Student: The target is methionine aminopeptidase, which removes the first methionine from new proteins. The binder is a 73-residue helical minibinder.

Target: MLSDDILSNIEKYRLQGYIIPHPSLIKTQEQLEGIRISGKITTEILALLDREIHPGMTTAQIDKLVYDYTADHGAVPATLNYNGFPKSVCTSINDVVCHGIPSDKTVLKPGDIINIDVSTILNGFFSDASRMYLVGEVSPQAKRLVKVTKECLELGTRQVKPYGSINDIGRAIEPYANQNGYTVVRDLGGHGVGLKFHEEPHVDHFEKTGKGVLMLPGMVFTVEPMINEGGYSVKMAHDNWTITTRDGSLSAQWEYTIAVTETGYEILAG

Starting binder: DDRESELVRQAREAVERAKASGDPELTQKARGAFAFLPPYLSSPADRVRMKQIAGQPLTPQEEAMLRRAEARQ

Folding the sequences together gives this model.
Amino acid sequence: MLSDDILSNIEKYRLQGYIIPHPSLIKTQEQLEGIRISGKITTEILALLDREIHPGMTTAQIDKLVYDYTADHGAVPATLNYNGFPKSVCTSINDVVCHGIPSDKTVLKPGDIINIDVSTILNGFFSDASRMYLVGEVSPQAKRLVKVTKECLELGTRQVKPYGSINDIGRAIEPYANQNGYTVVRDLGGHGVGLKFHEEPHVDHFEKTGKGVLMLPGMVFTVEPMINEGGYSVKMAHDNWTITTRDGSLSAQWEYTIAVTETGYEILAG
Amino acid sequence: DDRESELVRQAREAVERAKASGDPELTQKARGAFAFLPPYLSSPADRVRMKQIAGQPLTPQEEAMLRRAEARQ
């Protein structure tokens, strides 16, 4: 789907040191529309959760709400049975960075912060987005982390544009997070999405040298910074899914699925 | 980002435990260990080991890859 003008300019970018994305990463207009429609369902679920989250709720109840809404709209949760993941959504509380598994035994308490990460498949098209939720009265320290993390998402998102470097995302995010006293998780990042749950490109939210992948119209990927109150080191729990901060500090995450357009970007889910 | 991640180290340990035990529950848990990791953190050999514990047949190329990885130890 690349125009002749874009093709003639690609050699110039390669000589400048950009990594040129494979043409298969450029979605057609029909594919973009399919991803957009999937993204609407994902976004509606996140909005539903803005109204439903309360202290005393279990993360299994969150899972049920997500599953039911997804199924009621003709879609399938992307996480369910994904390499054996047992639930329809990831629920990550406090020092859990990502991939927390919903459980009947995990009860939301006043003061908790929780990321809820929703991924849906509709007619073969994937979308992926997450929000932070504050459970009851949350400390000023936790509120600030959540707020700054959303600002990191917005700063990173504004870097998404045709013919820019994907590394500009982390170049915007990491200095801002550090200036606010936080660190950016390095071991995980964003990813391409749309025709599969996880595609190229990989998106780092920390500063990297070099040009990196060239962003081209029709590419679709996530921006999803994970921001830690303490150090950026993480570890895996014994369930082999749940990722926590190594030092027990709080972590927050916000996520959009974003398409690169001819003039900038479009948020497809968030 | 070229250094071995703690997540990768833990994922490899999970795979080794599953392989040594033959336990279906450990095998299922080991599948998850690499599922969300960025591709550049896992080696081609890591991915072939995942196929092996899943009971999937390996190609001659994949078998050779594992032999080369073990020889570097």

What is the site like?

Tutor: It is mostly loops, rich in histidines and aromatics, beside strand residues including Val234, Lys235 and Met236. All structures and outcomes here are computed, not measured.

Student: What does R31Q do? The binder's Arg31, in helix 2, only grazes target Asn83.

Tutor: It brings a large predicted gain and becomes the baseline. Gln31 makes no lasting contact, but the binder shifts: Phe34 meets target Met236 and Asn240, and Pro39 meets target His198, while hydrogen bonds to target Asp187 and Asn240 are lost. The benefit probably comes from this repositioning.

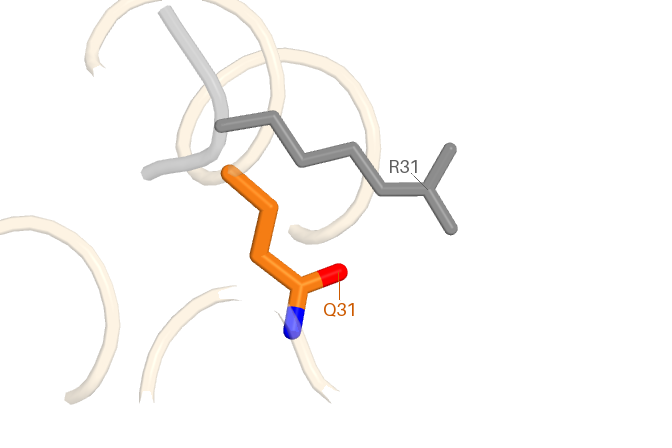
R31Q with the old binder overlaid on the new pose, old side chain gray and new orange; target residues, blue in close-ups, are too distant to appear. Throughout, dashed lines are the polar contacts of just the one model drawn; the text follows the consensus of the predictions, so the two can differ.

Student: And F34Y, on the ring resting against target Met236 and Asn240?

Tutor: It scores below the baseline. Tyr34 keeps both contacts and hydrogen-bonds to Asn240, so the contacts don't explain the loss. Perhaps a polar group is costly beside the greasy methionine.

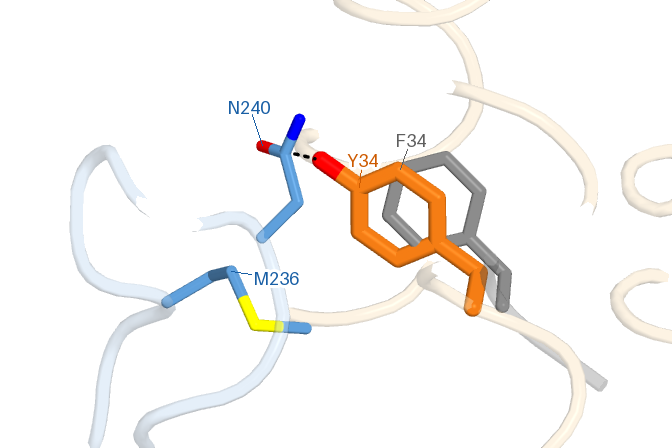
F34Y with target Met236 and Asn240.

Student: What about F34K, against the same pair?

Tutor: It is predicted to destabilize the complex severely, leaving no reliable placement. A flexible, charged chain is probably a poor substitute for a flat hydrophobic ring.

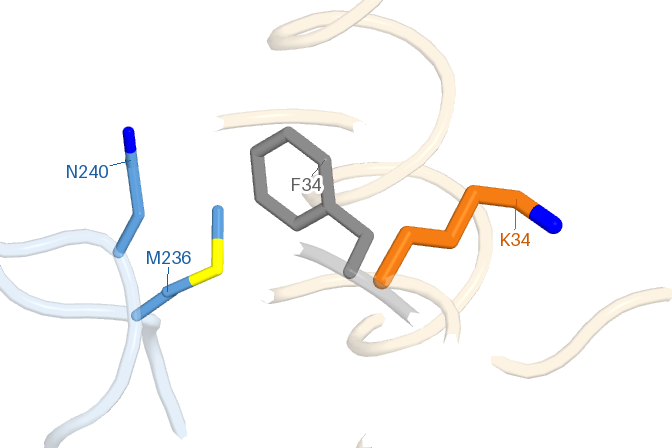
F34K with target Met236 and Asn240.

Student: K19L changes a helix 1 lysine with no lasting target contact. What happens?

Tutor: A large predicted loss, with the binder's position uncertain. Contacts offer no explanation; the binder's own fold may be affected.

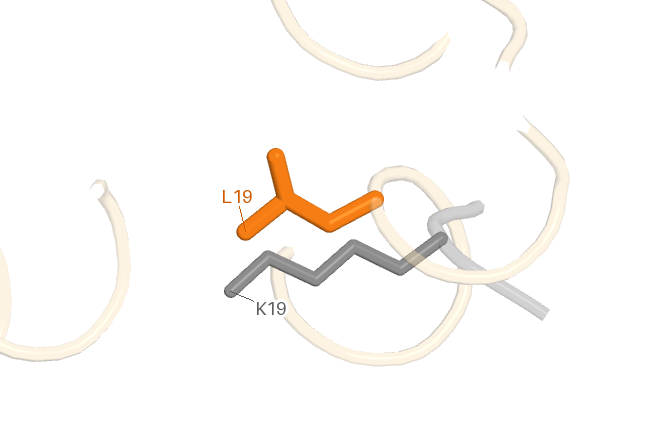
K19L overlaid on the earlier pose, with no target residue near enough to draw.

Student: Take A11I/S42Y. Ala11 sits off the interface, while the loop residue Ser42 hydrogen-bonds to target Arg186, Asp187, His202 and Asp204.

Tutor: The design scores far below the baseline and has no dependable pose. Tyrosine may be too bulky for the serine's niche, though Ile11 could also be responsible.

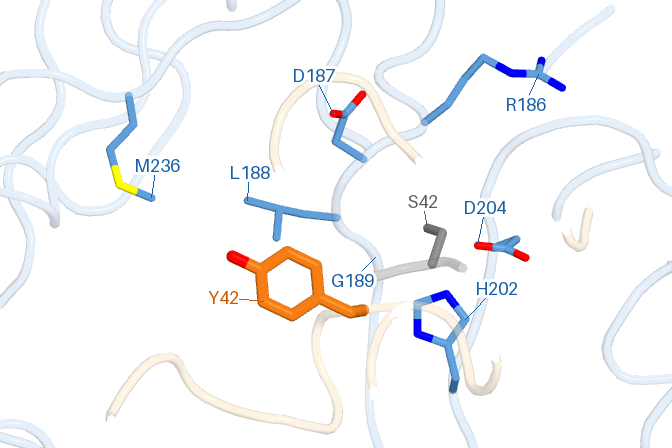
S42Y with target Arg186, Asp187, His202, Asp204 and neighbors.

Student: How about A35E/F36L? Ala35 touches target Asn83, and Phe36 nestles among target Tyr82, His99, His198 and Trp241.

Tutor: This is predicted to be very damaging, and no clear binding mode emerges. Leucine may underfill the aromatic pocket, or glutamate may fit badly at its rim.

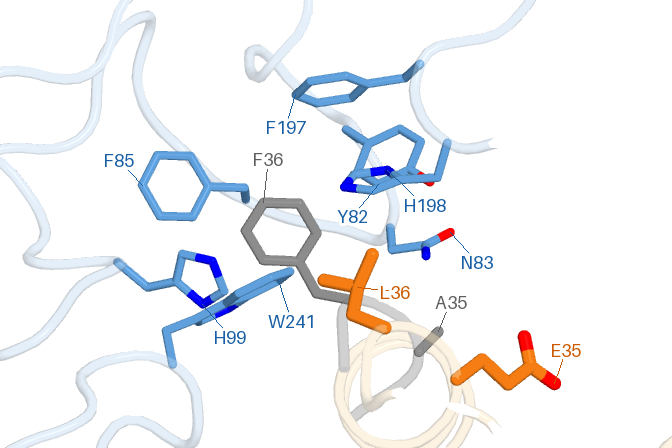
A35E/F36L with target Tyr82, Asn83, His99, Trp241 and neighbors.

Student: And F34R/Y40H? Phe34 lies against target Met236 and Asn240. Tyr40 contacts target His99, Leu188 and His191, and hydrogen-bonds to Gly189 and His198.

Tutor: The pair is predicted to weaken binding greatly. Arg34 keeps its partners and adds hydrogen bonds to Asn240, while His40 no longer reaches His99 or His191. Either swap could be responsible, though the other Phe34 replacements also fare poorly.

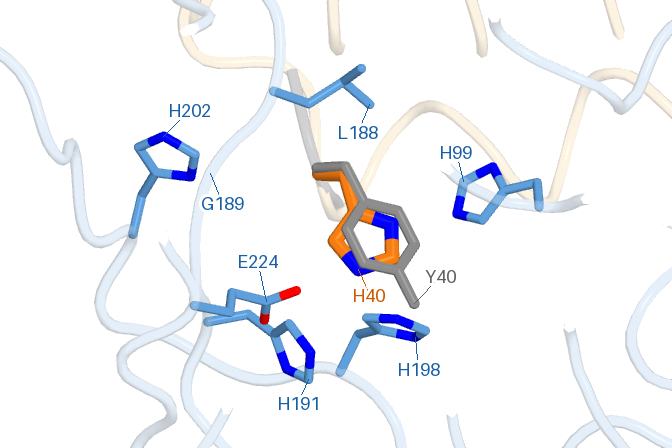
Y40H with target His99, His191, His198 and neighbors.

Student: What if that tyrosine among the target's histidines loses its hydroxyl, in Y40F?

Tutor: It scores about level, so Tyr40 stays. Phe40 loses the His198 hydrogen bond and Leu188 contact, but still touches His99, His191 and His198 and keeps the backbone bond to Gly189. The ring seems to matter more than the hydroxyl.

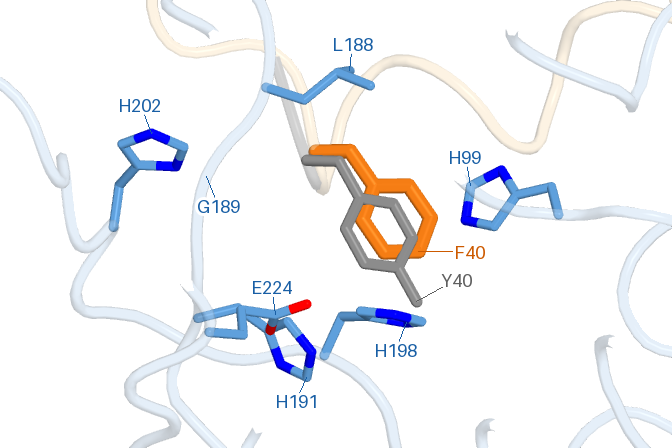
Y40F with target His99, Gly189, His191, His198 and neighbors.

Student: What about Q10R? Gln10, in helix 1, leans on target Met236 and hydrogen-bonds to its backbone.

Tutor: It is predicted to be tolerated, without displacing the baseline. Arg10 preserves both interactions and adds a bond to target Ala237's backbone. Either long polar side chain apparently serves.

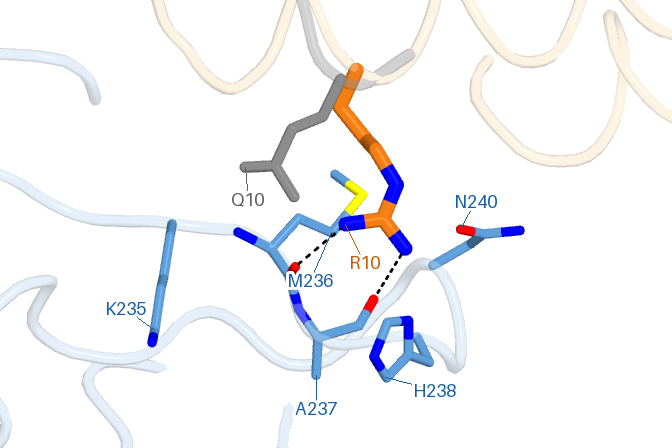
Q10R with target Met236, Ala237 and neighbors.

Student: And E6L, where the helix 1 glutamate just brushes target Val234?

Tutor: It is predicted to strengthen binding and joins the baseline. Leu6 lies against target Lys235 and Arg246, probably covering the nonpolar stems of those charged side chains. Binder Ala33 also gains target Asn240, while Leu7 loses target Ile243.

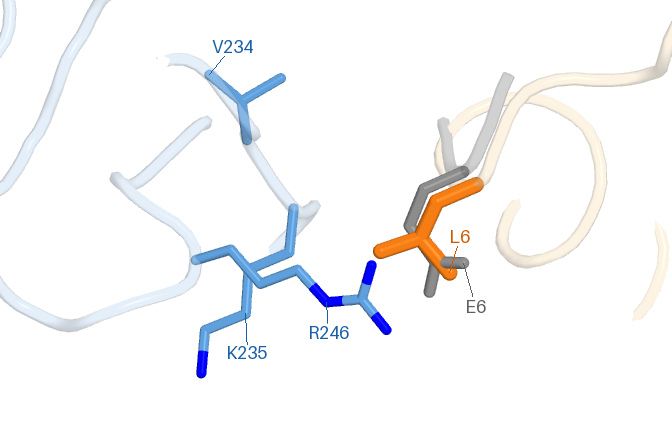
E6L with target Val234, Lys235 and Arg246.

Student: Consider F36L/R47I. Phe36 now contacts target Tyr82, Phe85, His99 and Trp241; Arg47, in helix 3, skims target His202.

Tutor: The result is a large predicted loss. Leu36 keeps those partners, Ile47 makes no lasting contact, and binder Pro39 loses its backbone bond to His202. Both designs containing F36L fare badly, suggesting the pocket prefers a ring, but neither isolates that swap.

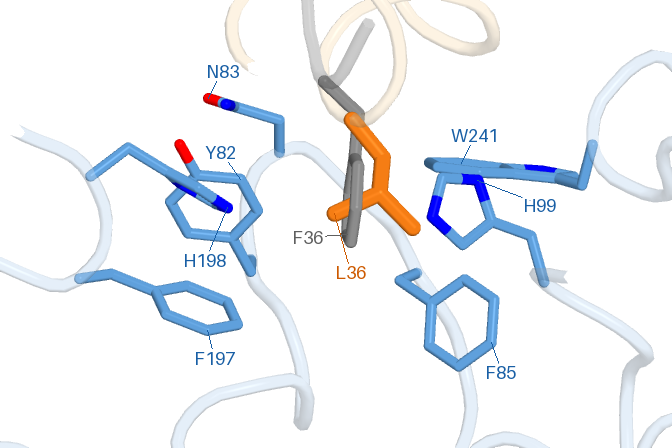
F36L with target Tyr82, Phe85, His99, Trp241 and neighbors.

Student: What about L41Y? This loop leucine lightly touches target Asp187, Leu188 and His202.

Tutor: It is predicted to destabilize the complex greatly. Tyr41 settles against Leu188, and binder Ala33 loses target Asn240. That hardly explains so large a drop; the ring may disturb the loop between Tyr40 and Ser42.

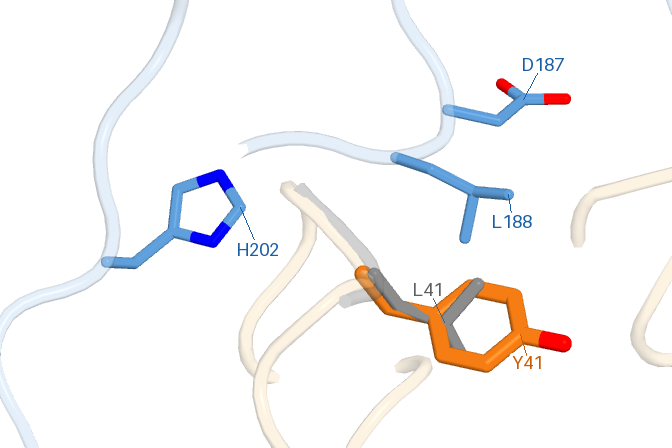
L41Y with target Asp187, Leu188 and His202.

Student: And P39Y? Pro39 rests on target His198, its backbone bonded to target His202.

Tutor: There is no clear predicted change, so proline stays. Tyr39 keeps both interactions and reaches target Glu199. There seems to be room for a ring, but little reward.

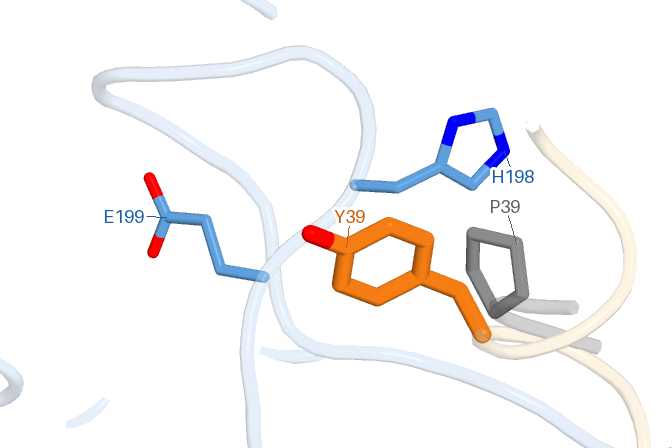
P39Y with target His198 and Glu199.

Student: In P38G/A45V, neither Pro38 in helix 2 nor Ala45 in helix 3 has a lasting target contact. How does it fare?

Tutor: It scores far above the baseline, and both swaps are kept. Neither new residue engages the target, but binder Leu37 now meets target Ile243. Glycine may let the backbone adjust, or valine may brace the fold; their contributions cannot be separated.

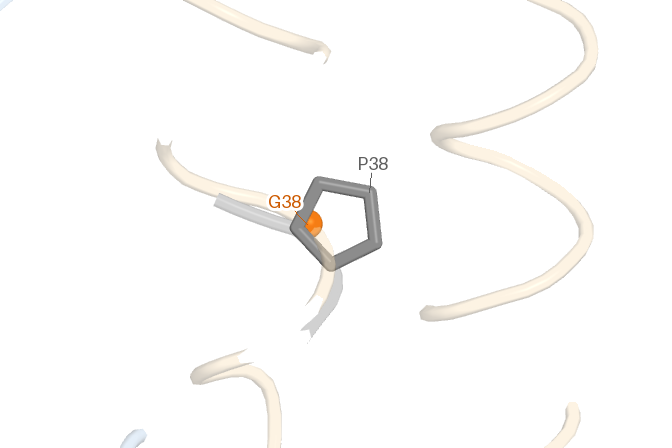
P38G, with no target residue near enough to draw.

Student: What of A30Y, at a helix 2 alanine just grazing target Asn240?

Tutor: It scores about the same and is not kept. Tyr30 also only grazes Asn240, so the added bulk probably finds little surface to cover.

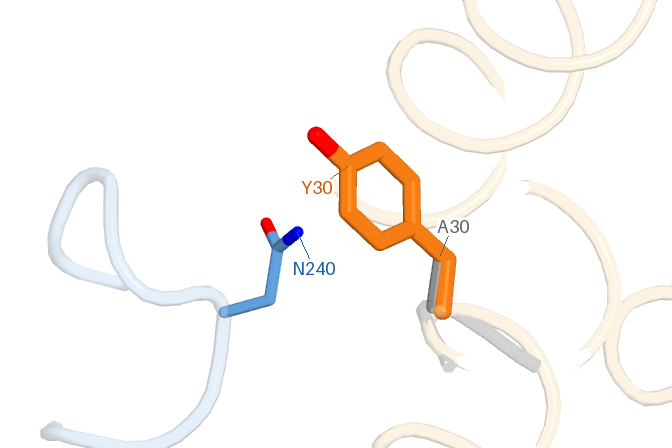
A30Y with target Asn240.

Student: And S42V, at the serine hydrogen-bonded to target Arg186, Asp187, His202 and Asp204?

Tutor: It is predicted to be tolerated, and serine stays. Val42 keeps only the backbone bond to Asp187, but fits against target Asp187, Leu188, Asp204 and Phe206, while binder Arg47 bonds to His202. Packing may offset the lost hydrogen bonds.

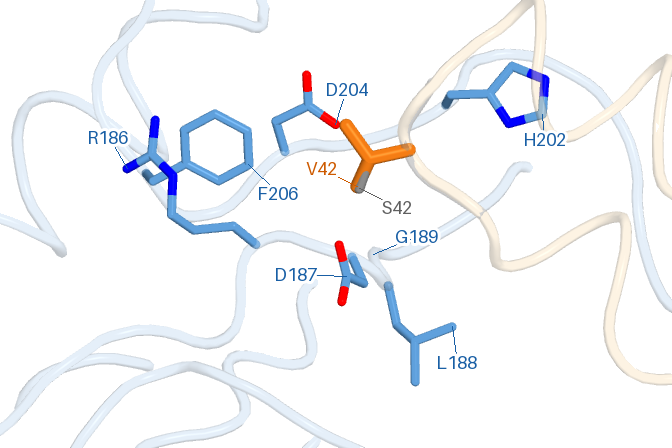
S42V with target Asp187, Leu188, Asp204, Phe206 and neighbors.

Student: What about A14N? Ala14, in helix 1, makes glancing contact with target Asn240.

Tutor: It is predicted to be neutral and is not carried forward. Asn14 hydrogen-bonds to Asn240, perhaps merely replacing bonds to water.

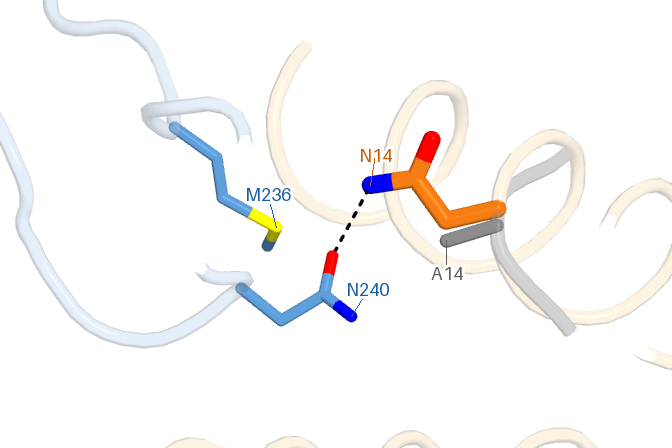
A14N with target Met236 and Asn240.

Student: Which design is best overall?

Tutor: The one carrying E6L/R31Q/P38G/A45V, which scores far above the start with a confidently predicted interface.

Final binder: DDRESLLVRQAREAVERAKASGDPELTQKAQGAFAFLGPYLSSPVDRVRMKQIAGQPLTPQEEAMLRRAEARQ

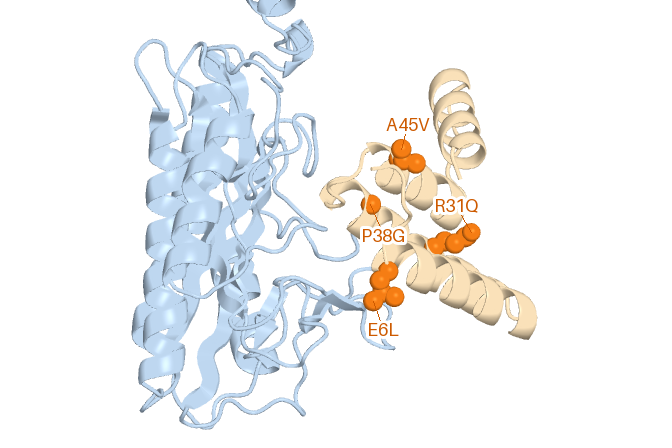
The final complex, target pale blue and binder pale orange, with changed side chains as orange spheres.

Student: So what does this target want from a binder?

Tutor: The predictions favor aromatic rings at three binder positions: Phe34 against target Met236 and Asn240, Phe36 in the pocket around target Tyr82 and Trp241, and tyrosine or phenylalanine at 40 among the target's histidines. The evidence is firmest at 34 and only suggestive at 36.

Along the target's strand, they favor leucine at 6, beside the untested Leu7, and accept glutamine or arginine at 10. Position 42 suits a compact serine or valine whose backbone bonds to target Asp187. Gln31 and the Gly38/Val45 pair appear to help indirectly.

They argue against polar or charged replacements at 34, tyrosine at 41, leucine at 19 and possibly bulk at 42. Extra hydrogen bonds from positions 10, 14 and 34 bring no predicted gain.